# Reading a minibinder's interface with a PAS domain protein

The starting design is an 83-residue minibinder that rests two helices against a PAS domain-containing protein from Alphaproteobacteria.

Target sequence: MTPKANVSEKPFENVSSPLLREAFRLWQEKRRDRPMASRADFDPLEMPGLLPLIILLDVEGSRNRMKVRLAGTKIVEMFGSDYTGSYLDEIDFGDVREKVLREYGLAVTEKRPVFSDHSFRKPDDYRHKIERAILPLSNDGESVNMLLAVLDFERQTDLEDGY

Starting design: SLEQFLKVIKMVKDFLVEIADLKKELNKNPKGKKGKELRFQIEDAVASAIDLVLWFGLDQPDKKLMRNVLKETKEKIKEILAQ

The predicted pose of the binder on its target:
């Protein structure tokens, strides 16, 4: 399969969020020489600062349908709803729906991390940046049974207020 | 395991101490850049404490115990932030 040059994903070196970079390094450390880390490799005591920004998903059935198992509290705050228990394909992502579903699906089918970003304008008239790391998890190194997604949210004005 | 549970409870208590210390500092410096920074740090610590309990609870068979831990954590946070 030829990678699509114009898809929204980006290489790890273009990830700007320190939190996403930390999450990826932890995933690499835990998997060592295996293709992927497993759910059991992640101890919440080692990463308490990441937990509010995590979406943990189950990958179900032969069609790899993705269901939110836990959404961190900052995810819930940012989206205005707790999607725990919802299927990813039933969430209204608006204009980015196809992009988001494709990126999560890619992590499952290619069994590798996917990094991406997008921007949008909220009703408060500020630009908001979302950066995302989708880290596949496997118990057998063959099938992806869960996804650990980490999101970092950045309002451009917050960067300018960083004094 | 019981050992992991106790470690989680200790880390929650450490977060509560941190939140209390930040709240005291915020009360002294409620405005400006310092106040804004302190509010962010409090929100971050609160979220970390709550999500630690939620994440740990996913793998625990005693769901009632974990709901009670979550409730108590939220109540203690409210008490601290009301000071």
């Amino acid at each position: 399969m030829t990678p699509k040059a114009n898809v929204s994903e980006k290489p790890f070196e273009n990830v700007s969020s320190p939190l996403l970079r930390e999450a990826f390094r932890l995933w690499q450390e835990k998997r060592r020489d295996r293709p992927m880390a497993s759910r059991a490799d992640f101890d919440p005591l080692e990463m308490p600062g990441l937990l509010p920004l995590i979406i943990l998903l189950d990958v179900e059935g032969s069609r790899n349908r993705m269901k939110v198992r836990l959404a961190g509290t900052k995810i819930v705050e940012m989206f205005g709803s707790d999607y725990t228990g919802s299927y990813l394909d039933e969430i209204d992502f608006g204009d980015v729906r196809e992009k988001v579903l494709r990126e999560y699906g890619l992590a499952v089918t290619e069994k590798r991390p996917v990094f991406s970003d997008h921007s949008f304008r909220k009703p408060d008239d500020y630009r908001h940046k979302i950066e995302r790391a989708i880290l596949p998890l496997s118990n057998d190194g063959e099938s992806v049974n869960m996804l650990l997604a980490v999101l970092d949210f950045e309002r451009q004005t917050d960067l300018e207020d960083g004094y | 395991s019981l050992e992991q549970f106790l470690k989680v409870i200790k880390m929650v208590k450490d977060f509560l101490v941190e939140i209390a210390d930040l709240k005291k500092e915020l009360n002294k410096n409620p405005k400006g850049k310092k106040g804004k920074e302190l509010r962010f740090q409090i929100e971050d610590a609160v979220a970390s404490a709550i999500d630690l309990v939620l994440w740990f609870g996913l793998d625990q068979p005693d769901k009632k115990l974990m709901r009670n831990v979550l409730k108590e954590t939220k109540e203690k946070i409210k008490e601290i932030l009301a000071q």

From the binder's helix 1, K7, V8, M11 and F15 cover target L45 and P48. On helix 2, L52 lies against target P44 and L51, while W55 meets a largely hydrophobic patch around target L51, I54 and L70. Binder D51 hydrogen-bonds to target T73, and binder D44 and D59 form salt bridges with target K74 and R39, respectively.

All structures and binding effects here are computed estimates that only experiments could confirm.

## 1. Q4→M + K36→R + L52→N

Q: How does the binder respond to Q4→M + K36→R + L52→N, spread over helices 1 and 2?

A: The mutant ranks far worse. Binder L52 packed against target P44 and L51, which the polar asparagine only grazes, and helix 1 loses contacts with target L45 and P48. Neither M4 nor R36 steadily touches the target. Lost hydrophobic packing at position 52 is the likeliest cause, though the swaps are not tested separately.

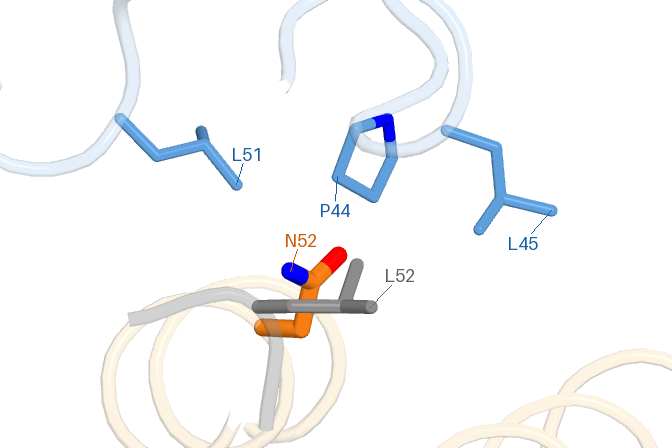
Binder L52→N beside target P44, L45 and L51, with the old side chain gray, the new one orange and target residues blue. Dashes in these pictures mark polar contacts in a single prediction; the description keeps to bonds found in a majority of the models.

## 2. W55→F

Q: What does a smaller aromatic ring, W55→F, do on helix 2?

A: It is predicted to weaken binding greatly. Phenylalanine keeps target L51, I54 and L70 but misses R39, P44, M47 and L56, which tryptophan reached. The binder's contacts with target K74 also disappear. In these surroundings, the smaller ring seems to cover too little of the patch.

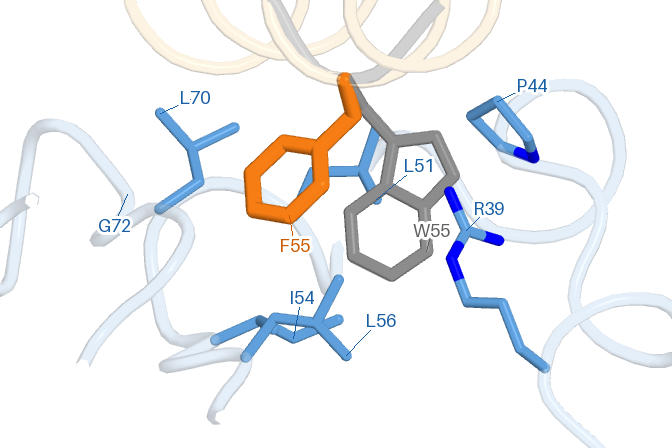
Binder W55→F among target residues including R39, P44, L51, I54 and L70.

## 3. G32→S

Q: Does G32→S, in a binder loop, make a difference?

A: Yes, it ranks better and becomes the best design so far. Neither residue has a lasting contact with the target, so the interface does not explain the gain. Serine is less flexible than glycine and might steady the loop.

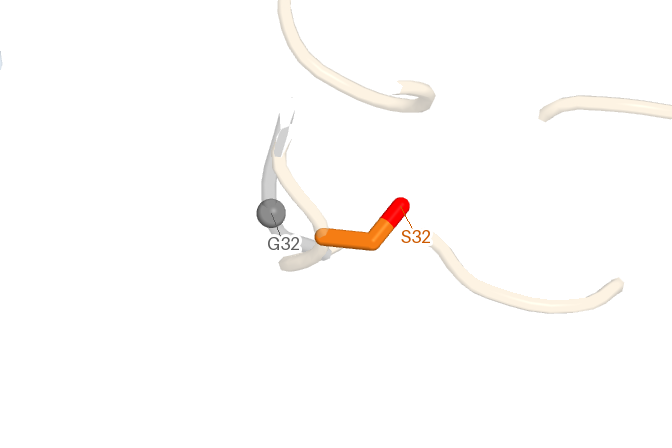
Binder G32→S, with no target residue near enough to draw.

## 4. W55→F

Q: With S32 carried forward, how does W55→F fare?

A: It underperforms in silico. The ring now touches target G72 as well as L51, I54 and L70, but again gives up tryptophan's wider reach, and the contacts with target K74 are again lost. The loop swap apparently does not make up for this.

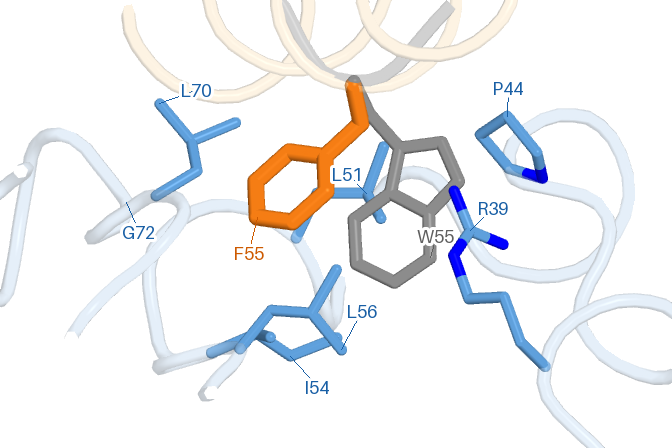
Binder W55→F with target residues including L51, I54, L56, L70 and G72.

## 5. A47→I

Q: What happens when A47→I puts a larger hydrophobic side chain on helix 2?

A: The modelled interaction gets much weaker. Isoleucine meets target P52 and K74, just as alanine did. However, binder M11 and F15 come off target P48, and binder S48 loses its hydrogen bond to that proline's backbone. The added bulk may wedge the surfaces apart.

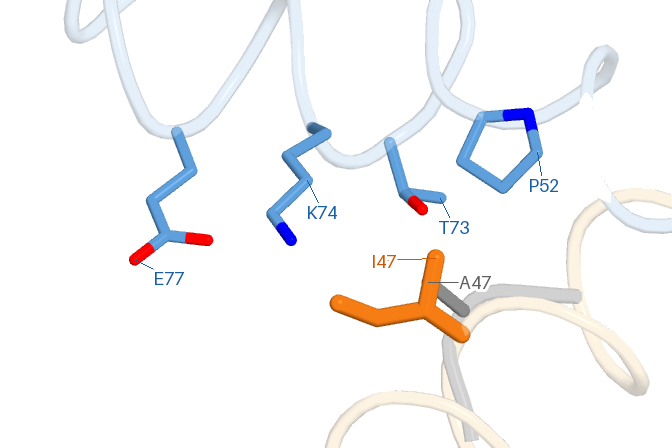
Binder A47→I near target P52, T73, K74 and E77.

## 6. A47→V

Q: And A47→V, one carbon smaller than isoleucine?

A: This ranks lower too, though less severely, so alanine stays. Valine still meets target P52 and K74, but the hydrogen bond from binder S48 is lost, and binder E43 comes close to target E77, another negative charge. Both mutants suggest there is little room for a branched side chain here.

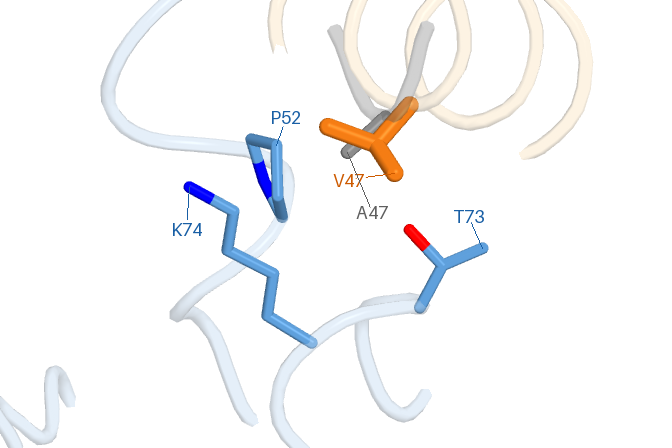
Binder A47→V near target P52, T73 and K74.

## 7. S48→Q

Q: What comes of lengthening a polar side chain on helix 2 with S48→Q?

A: The swap is predicted to strengthen binding and is kept alongside S32. Serine donated a hydrogen bond to the backbone of target P48, whereas glutamine lies across target P48, G49 and P52. Covering this proline-rich surface appears to be worth more than the hydrogen bond it replaces.

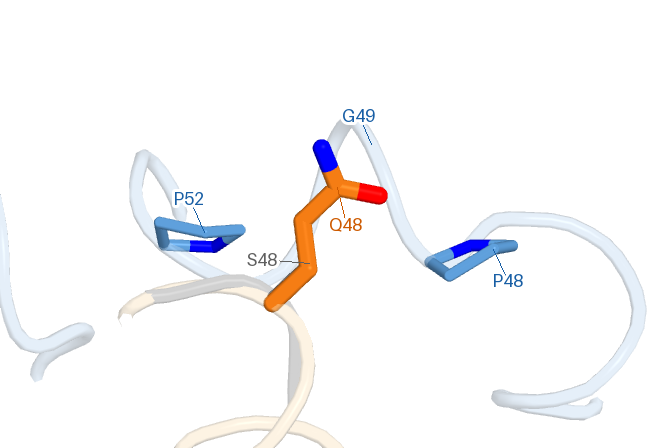
Binder S48→Q with target P48, G49 and P52.

## 8. M11→Q + F40→A + L52→A

Q: Where does M11→Q + F40→A + L52→A, which alters both interface helices, leave the design?

A: It ranks far lower. Binder Q11 keeps target L45 but loses P48, which methionine also covered. Binder A52 loses target P44 and only brushes L51. Position 40 stays off the target, though it could matter to the binder's fold. No swap is isolated, but this is another mutant that removes L52 and fares badly.

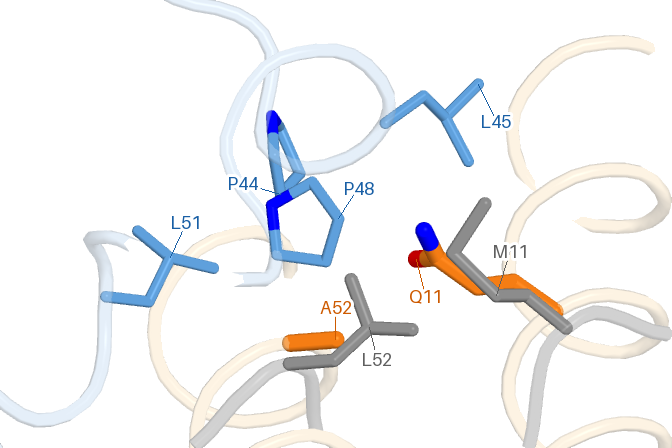
Binder M11→Q + L52→A with target P44, L45, P48 and L51.

## 9. V8→F

Q: How does an aromatic ring on helix 1, V8→F, affect the ranking?

A: It stays about level, and valine is retained. Either side chain rests on target L45. Binder L52 also picks up that leucine, a reminder that an added contact need not bring a predicted gain.

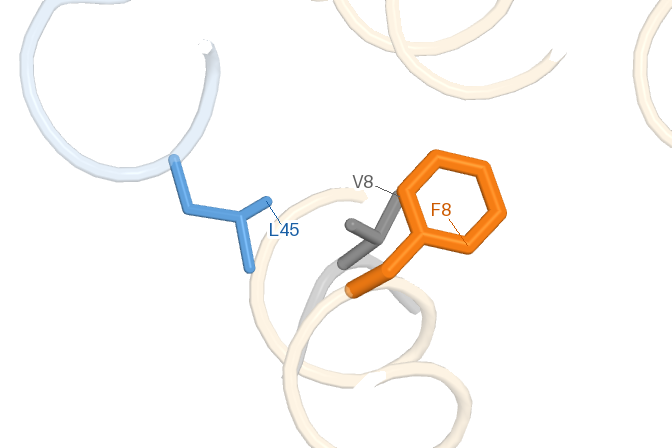
Binder V8→F beside target L45.

## 10. Q48→E

Q: What if Q48→E keeps the side chain's shape but adds a negative charge?

A: The modelled interaction gets weaker, so glutamine remains. Glutamate hydrogen-bonds to the backbone of target G49 but gives up glutamine's packing, and binder M11 and F15 lose target P48. A carboxylate is costly to strip of water, which probably makes it a poor cover for these prolines.

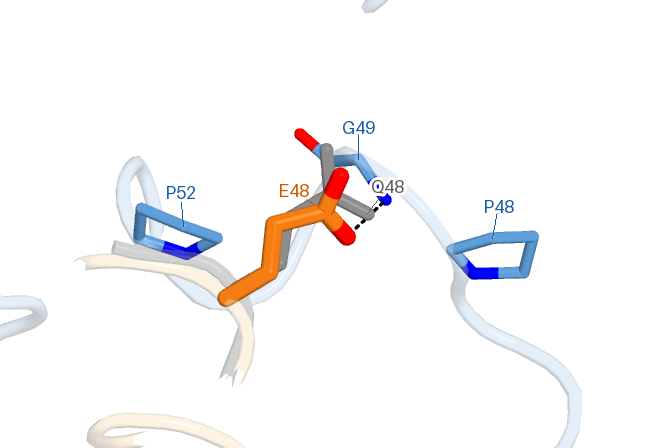
Binder Q48→E with target P48, G49 and P52.

## 11. V8→F + D51→S + W55→F

Q: How does V8→F + D51→S + W55→F do, joining two familiar swaps to a new one on helix 2?

A: It outperforms the best design so far in silico, and all three swaps are carried forward. Binder S51 keeps aspartate's hydrogen bonds to target T73 but no longer covers G72. One helical turn away, binder F55 now reaches target P44, A71 and G72 as well as L51, I54 and L70. Binder F8 rests on target L45, as valine did. New hydrogen bonds link binder Q4 to target D43 and the backbone of binder A47 to target T73.

Alone, V8→F was neutral and W55→F ranked worse, so context matters. Plausibly the smaller serine lets the ring settle in, but D51→S is never tested by itself.

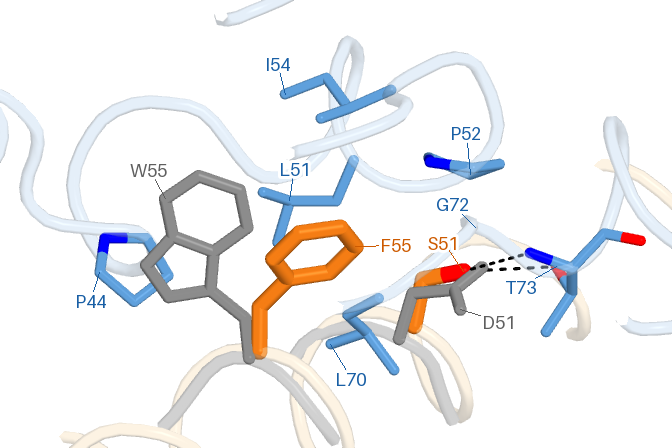
Binder D51→S + W55→F with target residues including P44, L51, L70, G72 and T73.

## 12. Q4→I

Q: What follows when Q4→I makes the start of helix 1 more hydrophobic?

A: Predicted binding is essentially unchanged, and Q4 stays. The hydrogen bond to target D43 goes, and isoleucine only skims target L45. That bond seems to contribute little.

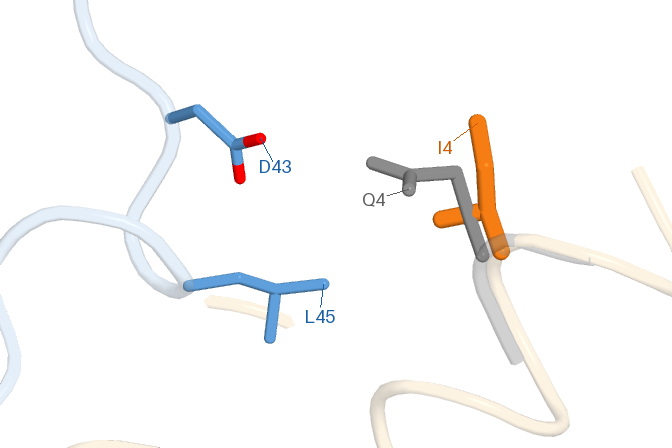
Binder Q4→I near target D43 and L45.

## 13. F55→W

Q: With binder F8 and S51 in place, what does the reversal F55→W do?

A: It ranks worse, so phenylalanine is kept. Tryptophan regains target R39, M47 and L56 but misses A71 and G72. Binder Q4 also loses target D43, and binder F56 loses target L45. The preferred ring appears to depend on its neighbours more than on how many residues it touches.

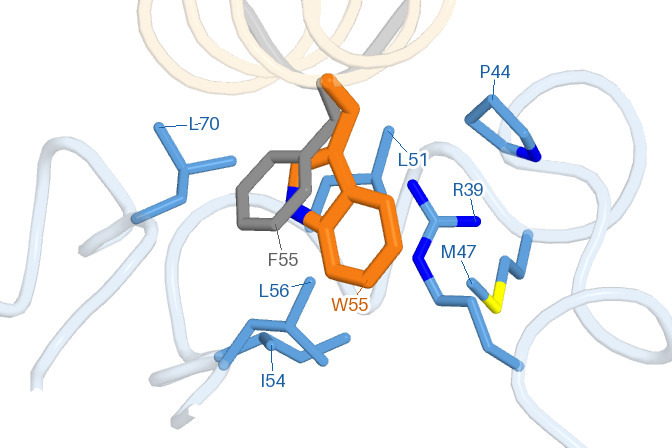
Binder F55→W among target R39, P44, M47, L51, I54, L56 and L70.

## 14. A47→L + F55→Y + L58→F

Q: What is the effect of enlarging three helix 2 side chains with A47→L + F55→Y + L58→F?

A: The combination is predicted to weaken binding and is dropped. Binder L47 adds packing against target T73 and K74, and binder F58 adds target L56. Tyrosine hydrogen-bonds to the backbones of target I54 and L70 but leaves A71 and G72, while binder L52 loses target P44. Crowding or the cost of burying a hydroxyl could be responsible, but no single swap can be blamed.

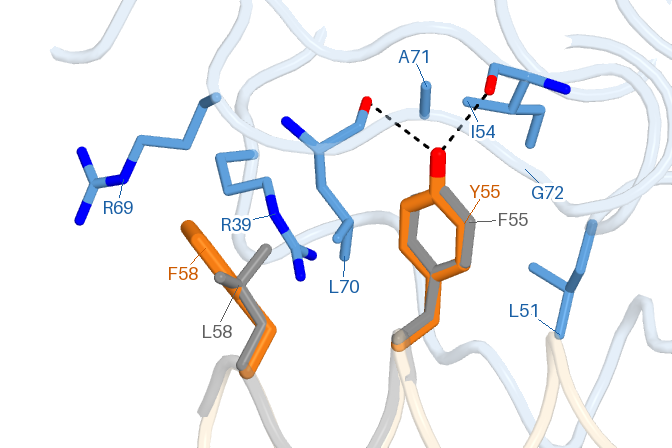
Binder F55→Y + L58→F with target residues including I54, R69, L70, A71 and G72.

## 15. F56→Y

Q: Does adding a hydroxyl on helix 2 with F56→Y change anything?

A: The mutant ranks about the same and is not adopted. Phenylalanine leaned on target L45, whereas tyrosine only grazes target P44 and L45, and the bond from binder Q4 to target D43 is lost. These contacts appear to be secondary.

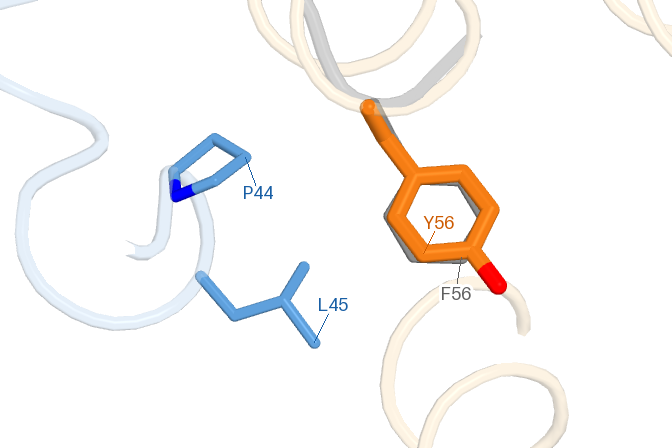
Binder F56→Y beside target P44 and L45.

## The resulting design

The overall best is mutant 11, which differs from the start by V8→F + G32→S + S48→Q + D51→S + W55→F. It ranks far better than the starting design, and its interface is predicted with confidence.

Final design: SLEQFLKFIKMVKDFLVEIADLKKELNKNPKSKKGKELRFQIEDAVAQAISLVLFFGLDQPDKKLMRNVLKETKEKIKEILAQ

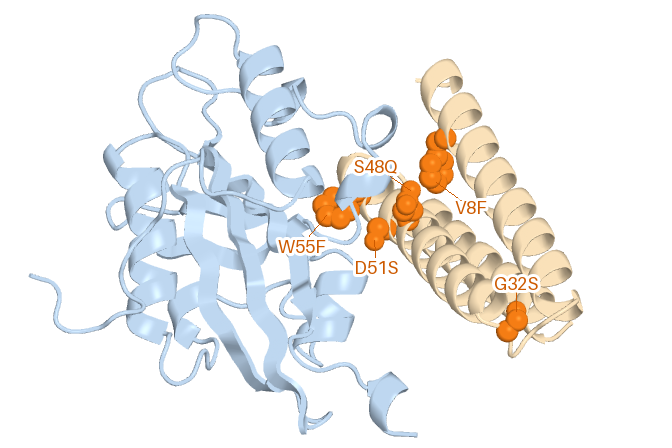
The final complex, with the target pale blue, the binder pale orange and side chains that differ from the start as orange spheres.

## What this target wants from a binder

The predictions favor a hydrophobic centre on helix 2: leucine at binder position 52 against target P44, L45 and L51, and an aromatic ring at 55 against target L51, I54 and L70. Tryptophan is preferred there alongside binder V8 and D51, but the best combination has phenylalanine with F8 and S51, whose small polar side chain hydrogen-bonds to target T73.

Around this centre, they favor alanine at binder position 47, neutral glutamine at 48 over the target's prolines, and serine at loop position 32. Binder M11 and F15 cover target P48, and binder D59 pairs with target R39, though none is tested alone. Binder positions 4, 8 and 56 tolerate the swaps tried.

The models argue against bulkier side chains at binder position 47, a negative charge at 48, and changing the ring at 55 without regard to its neighbours. Small or polar replacements for binder L52 also look unfavorable, although that evidence comes only from combined swaps.